The target is putative nuclease p44: MRLIREDSIEKHLVSEVRKIGGIAYKFVSPGRRGVPDRLVALPNGKIIFVECKAPGEKPTPYQLREHARLFALGHQVIVLDSQDLSSILPAVN

Starting antibody Fv (chains H: and L:, each numbered sequentially): VH: EVQLVQSGAEVKKPGSSVKVSCKASGGSYSYDLISWVRQAPGQGLEWMGGILPGPDFQNYAQKFQGRVTITADESTSTAYMELSSLRSEDTAVYYCARIDFHTNRRDSWGQGTLVTVSS VL: NFMLTQPHSVSESPGKTVTISCTRSSGDVLFNFVYWYQQRPGSAPTTVIYRNFGKWSGVPDRFSGSIDSSSNSASLTISGLKTEDEADYYCQSYKNFFIGSVFGGGTKLTVL

Predicted starting complex, target first:
Amino acid sequence: MRLIREDSIEKHLVSEVRKIGGIAYKFVSPGRRGVPDRLVALPNGKIIFVECKAPGEKPTPYQLREHARLFALGHQVIVLDSQDLSSILPAVN
Amino acid sequence: EVQLVQSGAEVKKPGSSVKVSCKASGGSYSYDLISWVRQAPGQGLEWMGGILPGPDFQNYAQKFQGRVTITADESTSTAYMELSSLRSEDTAVYYCARIDFHTNRRDSWGQGTLVTVSS
Amino acid sequence: NFMLTQPHSVSESPGKTVTISCTRSSGDVLFNFVYWYQQRPGSAPTTVIYRNFGKWSGVPDRFSGSIDSSSNSASLTISGLKTEDEADYYCQSYKNFFIGSVFGGGTKLTVL
């Protein structure tokens, strides 16, 4: 049984992003499935797309397709499955 | 464990083309980035371009735009890099590498393919 | 459009510590990840450090990566230096590997 749920990982992301002056918007694209959960806007015009998952869970095929599209357009797309944000926000600490 | 196996060494004349293959085993490739990098003798690493095989998106370094074509065949898990209008300065070892684009980790490198361009 | 500058060579004795720098000419190193590769003569490169600090599977603990925002640089540090560490080391960086990537010029590490 997992000790950490996806929603607690997402809440942690939102909180830590706010502490450094950013915003983790809930990201929705009507009519297009599989977009990442959050659009993370950081100071100085930095944008990171983040898909939150419970530990060990993987993106769905719809999510993988949309992640690849965003990546091909030059964006960072990260799958976050823990409360360790060092792979997303390495400068925070 | 993903292994990348490249085609064998080639000797080419100036003005001709070369097509190097890169076959992957032991995993899914549809949403991986397959990148091509070369290294001239005694020189550093130089990025040439890459492909996302699933959506079939390619991008090329400006230096090679118009001379390089990168393709992939998902049914055989094989990527290809073709370089045309070869010159002597294209003599190099050509590497493919697989990157999980979600983590931006370079999971594996091919063994390299020596291409020698001489008259 | 940016460059990554590495020293051409560094040398140090077995058991000592060496640091290899990688200075980014433009753009902020804090949000543009740096990767480190090791290449022994006659071999393909292998990943040592990913995303500034992450050790690749099987990489000894004596290898570590760091970032210095004041100098806009990254560093690879190898402690307890062994003769088997003698190799060329390359840094690589950019926001997104697909749009374009830049390698540093490489650093030859000699273990005396």

All structures and changes in binding here are computed, not measured.

The first design combines H:G54I, L:L30G and L:F31Y. Beforehand, H:G54 has no stable contact, L:L30 grazes target P90 and A91, and L:F31 rests against target L42 and K46. Per the prediction, the trio appears to boost binding, so it becomes the running best. The pose shifts: H:I54 brushes target R65 and A68, L:G30 and L:Y31 sit by target K46, and L:F97 settles onto target F71, G74 and H75. The new seating may explain the gain, but no single mutation can take the credit.

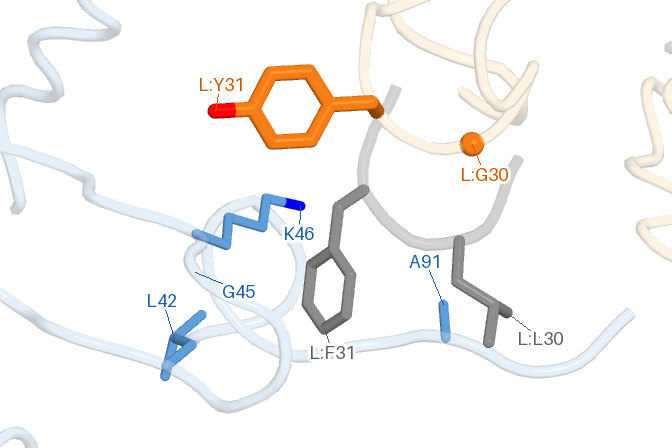
L:F31Y and L:L30G, with old side chains in gray, new ones in orange, and target L42, G45, K46 and A91 in blue. Throughout, dashed lines are the polar contacts of just the one model drawn; the text goes by what most predictions agree on, which may be fewer bonds.

Next come H:L52Y and H:F101R. H:L52 sits against target F71 and A72, while H:F101 covers target H67, A68 and F71. Once both are introduced, the Fv is predicted to become a much weaker binder. No reliable pose emerges. Extra bulk or a positive charge could be unwelcome on this largely nonpolar helix face.

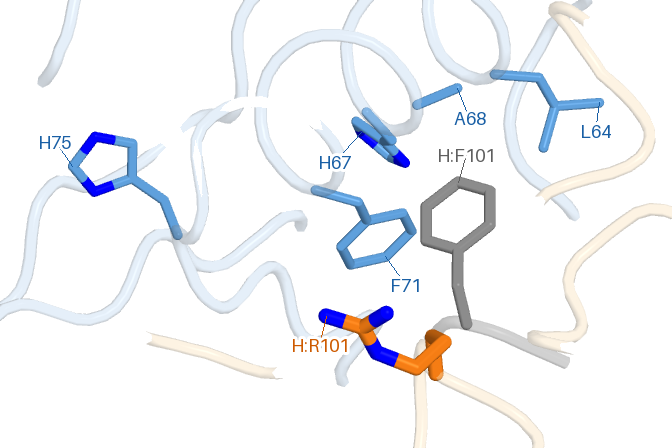
H:F101R beside target L64, H67, A68, F71 and H75.

Another design joins H:F101R to H:Y31H and L:G30V. Besides the phenylalanine on the helix, this replaces a tyrosine lying on target L64 and a glycine just reaching target K46. The mutations severely compromise predicted affinity. Without a trustworthy pose there are no contacts to read, though the arginine shared with the previous design is a natural suspect.

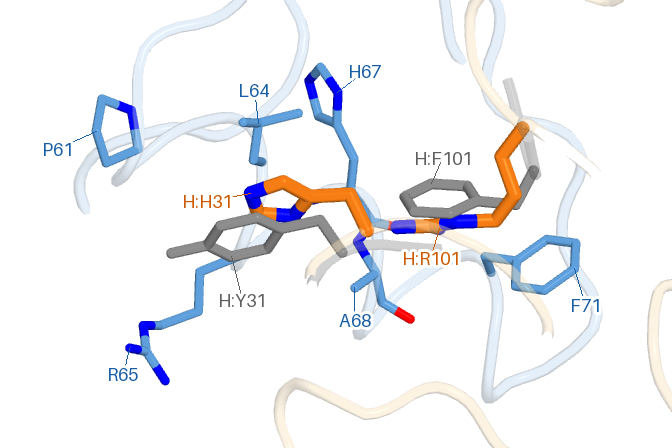
H:F101R and H:Y31H laid onto the earlier design's pose, near target L64, H67, A68 and F71.

Now take H:H102I, L:F53N and L:F98V. H:H102 hydrogen-bonds to target H67 and touches target V77 and V79, L:F53 skims target A91, and L:F98 leans on target F71 and A72. The computed outcome is a less stable complex. The pose is uncertain, but isoleucine cannot make histidine's side-chain hydrogen bond, which may be part of the cost.

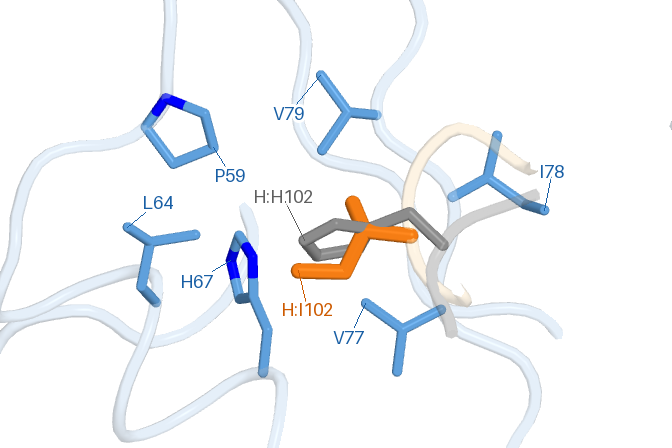
H:H102I among target L64, H67, V77, I78 and V79.

L:F98V is then tried alone, taking that CDR-L3 ring off target F71 and A72. According to the structural model, it increases binding, and it is carried forward. The valine only brushes target A72, L73 and G74, and L:F97 loosens too, but H:I54, H:F101 and H:H102 gain packing against target R65, V77 and L64, respectively. A smaller side chain here probably lets the heavy chain sit closer. It also suggests that the previous loss came from H:H102I, L:F53N or both.

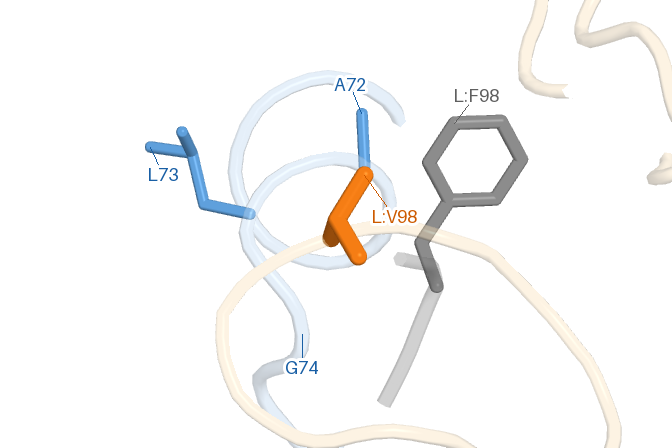
L:F98V by target A72, L73 and G74, with the old binder laid onto the new pose.

On that background come H:P55L and L:F97N. The proline touches target A68, and the phenylalanine now only grazes target A72, L73 and G74. Per the calculation, the pair appears to improve binding, giving a new running best. H:L55 spans target R65, A68 and R69, and the backbone of H:I54 gains a hydrogen bond to target R65, while L:N97 stays peripheral. Broader coverage of the helix is a plausible reason, although the mutations are not separated.

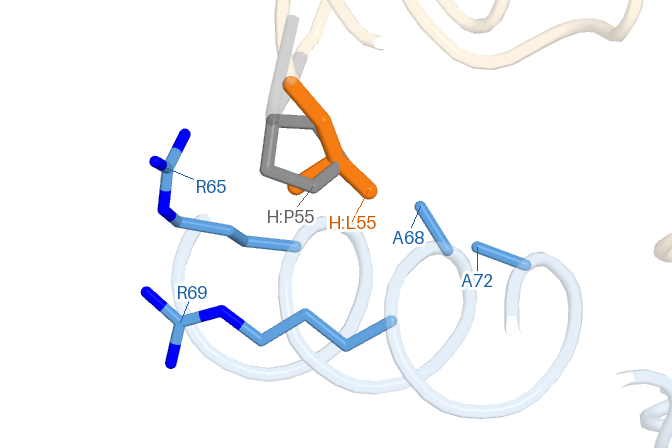
H:P55L alongside target R65, A68, R69 and A72.

The next design pairs H:Y31L, at the tyrosine on target L64, with L:G100I, at a glycine with no lasting contact. With these in place, the modelled Fv becomes a far weaker binder. Neither new side chain engages the target, L:Y31 loses target G45, and L:F33 loses target I48 and I88. Bulk in place of the glycine may disturb how the light chain sits.

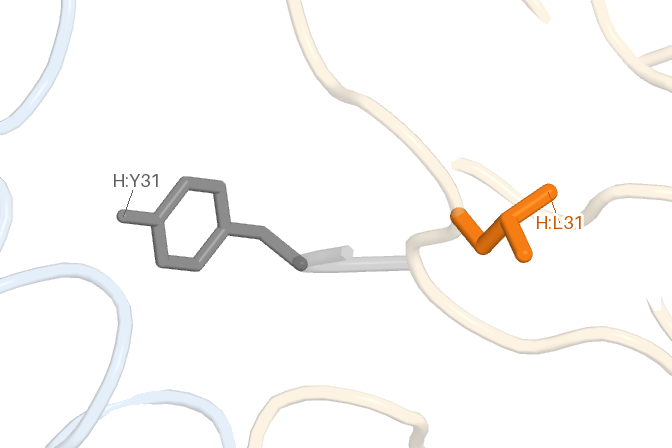
H:Y31L with the old binder laid onto the new pose and no target residue near enough to draw.

H:Y31L is also tried with L:I99T. L:I99 lies against target F71 and A72 and shares a backbone hydrogen bond with the latter. These mutations compromise predicted affinity. The threonine keeps the packing but not the hydrogen bond, and H:L31 again falls short of target L64. Tyrosine's reach seems useful, though either change could contribute.

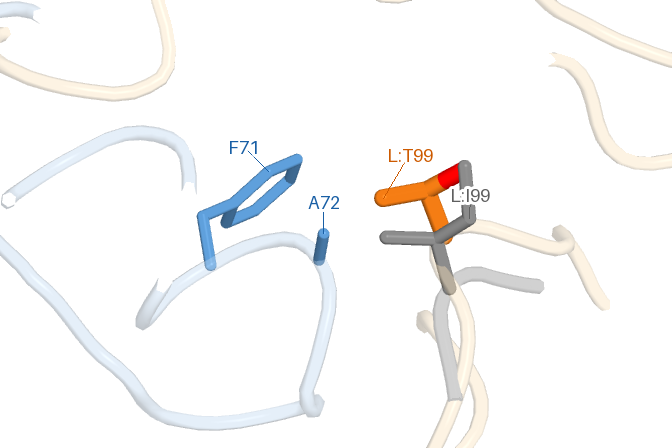
L:I99T next to target F71 and A72.

Then come H:L52D, L:D28P and L:G54Q. The leucine contacts target F71 and A72, whereas L:D28 and L:G54 only skim target N44 and S87, respectively. The predicted outcome is a strongly destabilized complex, with no dependable pose. Burying a carboxylate against phenylalanine and alanine should be costly, though the proline could also distort CDR-L1.

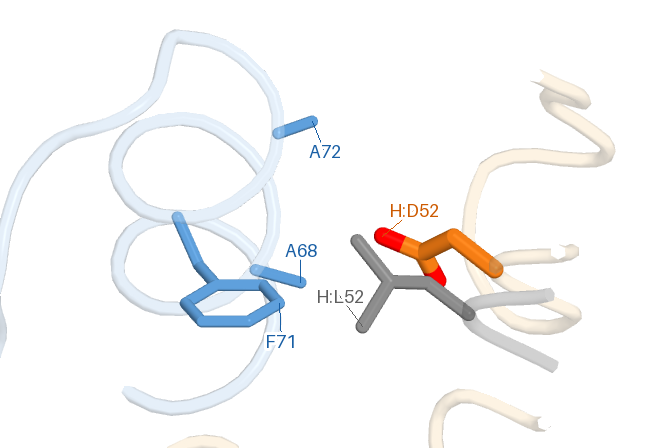
H:L52D facing target A68, F71 and A72.

H:L52Y on its own swaps that same leucine, on target F71 and A72, for a larger aromatic. According to the model, it sharply decreases binding. The tyrosine meets target A68 and F71 but leaves A72, while H:L33 loses target F71 and the light chain gives up contacts at target G45 and I88. Taken with the aspartate design, this suggests a snug site that wants a medium-sized, nonpolar side chain.

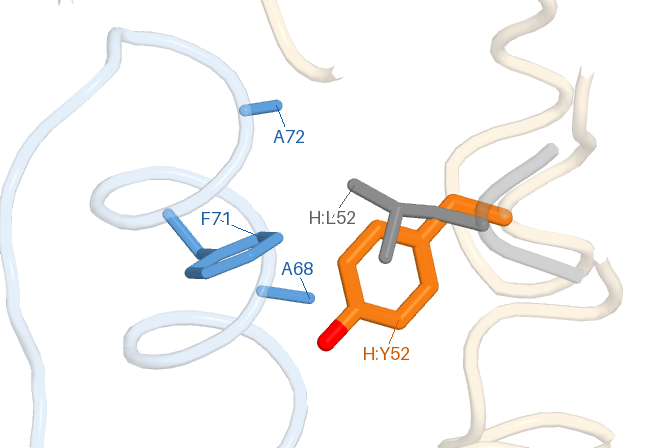
H:L52Y with target A68, F71 and A72.

H:N104E and L:G54H change an asparagine with no persistent contact and the glycine bordering target S87. Per the prediction, they appear to compromise binding badly. L:H54 picks up target S86 and H:E104 makes no steady contact, but H:H102 loses its backbone hydrogen bond to target V79, and H:R105 its salt bridge to target D81. Perhaps the glutamate distracts the adjacent arginine or repels that aspartate, though the histidine could also shift the fit.

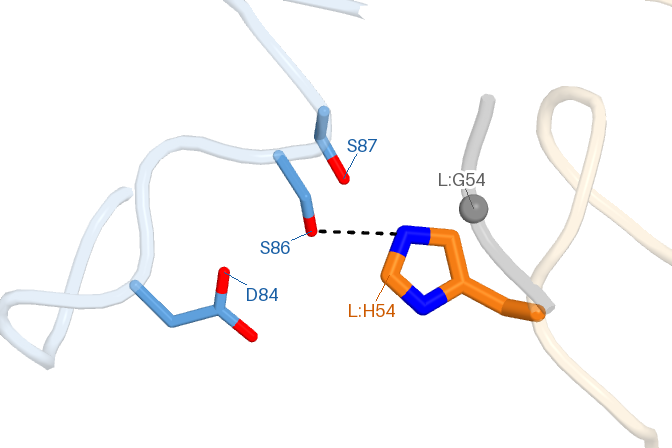
L:G54H near target D84, S86 and S87.

Next are L:G30S and L:Y94R. The glycine's backbone hydrogen-bonds to target K46, and the tyrosine rests on target F71. Once they are introduced, the Fv is predicted to bind neither more tightly nor more weakly, so the running best stands. Serine keeps the backbone bond, and arginine lies along target F71 and G74, hydrogen-bonding to the backbone of F71. That gain may be offset by the hydrogen bonds lost from H:H102 to target H67 and from L:I99 to target A72.

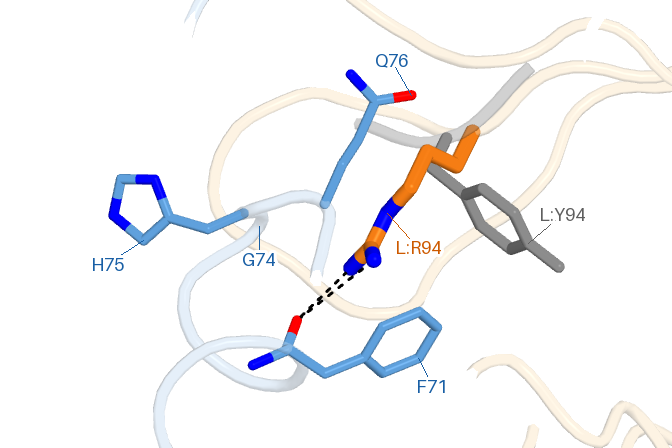
L:Y94R beside target F71, G74, H75 and Q76.

Another design combines H:L55N, H:H102W and L:Y94H. H:L55 covers target R65, A68 and R69, H:H102 fits among target L64, H67 and V79, and L:Y94 touches target F71. The mutations greatly reduce computed affinity. The model cannot place the Fv with confidence, so it is only a guess that tryptophan overfills the histidine's site or that asparagine sacrifices helix packing.

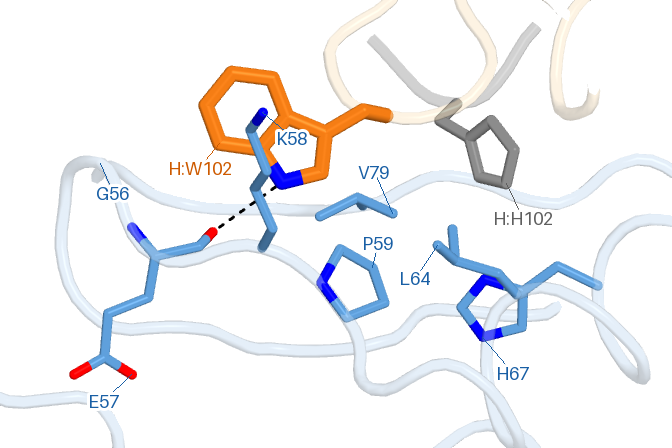
H:H102W among target P59, L64, H67 and V79.

H:L33F and H:I99V enlarge a leucine that touches target F71 and trim an isoleucine with no stable target contact. The predicted outcome is a more stable complex, and both join the running best. H:F33 still contacts target F71, H:I54 gains target L64, and H:F101 trades target A68 for V77. Aromatic packing may improve, with the valine possibly making room, but neither mutation is tested alone.

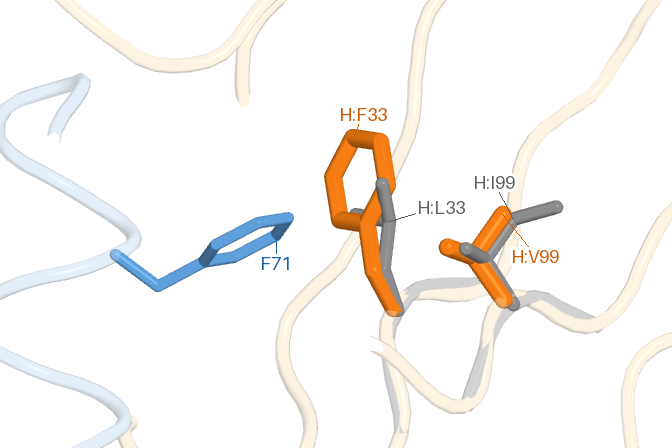
H:L33F and H:I99V with target F71.

From there, H:Y31L, H:F101I and L:I99T go in together. The tyrosine touches target L64, the phenylalanine target H67, F71 and V77, and the isoleucine target F71 and A72. According to the structural model, binding decreases steeply. H:L31 does reach target L64 this time, but H:I101 contacts target A68 instead of V77, L:T99 loses target A72, and H:L52 slips off target F71 and A72. The smaller side chains seem to unsettle the cluster around the helix.

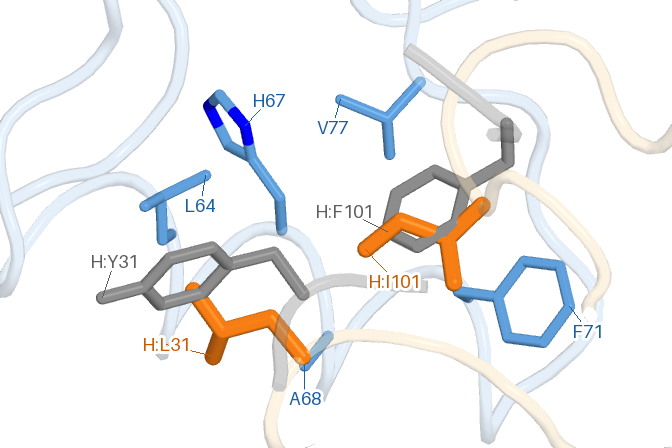
H:F101I and H:Y31L near target L64, H67, A68, F71 and V77.

H:F101I is also paired with H:Q58A, replacing the ring on target H67, F71 and V77 and a glutamine with no regular contact. Per the calculation, the pair appears to weaken binding greatly. H:I101 again misses target V77, and both the backbone bond from H:H102 to target V79 and the salt bridge from H:R105 to target D81 disappear. H:F101 is never mutated alone, but every design replacing it fares much worse, suggesting that its ring helps seat CDR-H3.

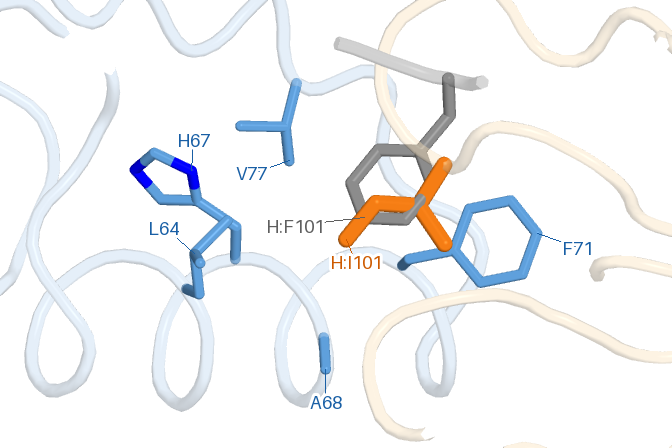
H:F101I against target L64, H67, A68, F71 and V77.

The overall best design carries H:L33F, H:G54I, H:P55L, H:I99V, L:L30G, L:F31Y, L:F97N and L:F98V. It is predicted to bind far better than the starting Fv, with a confidently modelled interface.

Its sequence: VH: EVQLVQSGAEVKKPGSSVKVSCKASGGSYSYDFISWVRQAPGQGLEWMGGILPILDFQNYAQKFQGRVTITADESTSTAYMELSSLRSEDTAVYYCARVDFHTNRRDSWGQGTLVTVSS VL: NFMLTQPHSVSESPGKTVTISCTRSSGDVGYNFVYWYQQRPGSAPTTVIYRNFGKWSGVPDRFSGSIDSSSNSASLTISGLKTEDEADYYCQSYKNNVIGSVFGGGTKLTVL

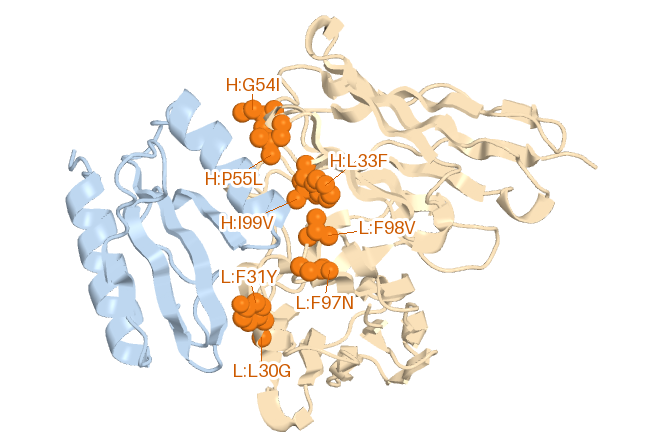
The whole final complex, with the target in pale blue, the binder in pale orange, and side chains that differ from the start as orange spheres.

For this target, the predictions favor a close-fitting nonpolar cluster around its F71 and A72, supplied by H:F33, H:L52, H:F57, H:F101, L:Y94 and L:I99. Size seems to matter as much as hydrophobicity: leucine is preferred at H:52, phenylalanine at H:101, and valine over phenylalanine at L:98. Further along the helix, the favored designs keep H:Y31 on target L64 and lay aliphatic side chains at H:54 and H:55 over the target's L64 to R69 stretch.

Beside that cluster, the predictions favor keeping the polar anchors of CDR-H3, with H:H102 hydrogen-bonded to target H67 and V79 and H:R105 paired with target D81. The light chain completes the modelled interface, with L:G30 and L:Y31 at target K46, aromatic L:F33 on target I48, I78 and I88, and L:R51 and L:F53 on the target's S87 to P90 loop.

The clearest thing to avoid is tyrosine at H:52. On the weaker evidence of combined mutations, the predictions also disfavor charge at H:52 or H:101, isoleucine at H:101, replacing H:Y31 or H:H102, an acid at H:104, and bulk at L:100.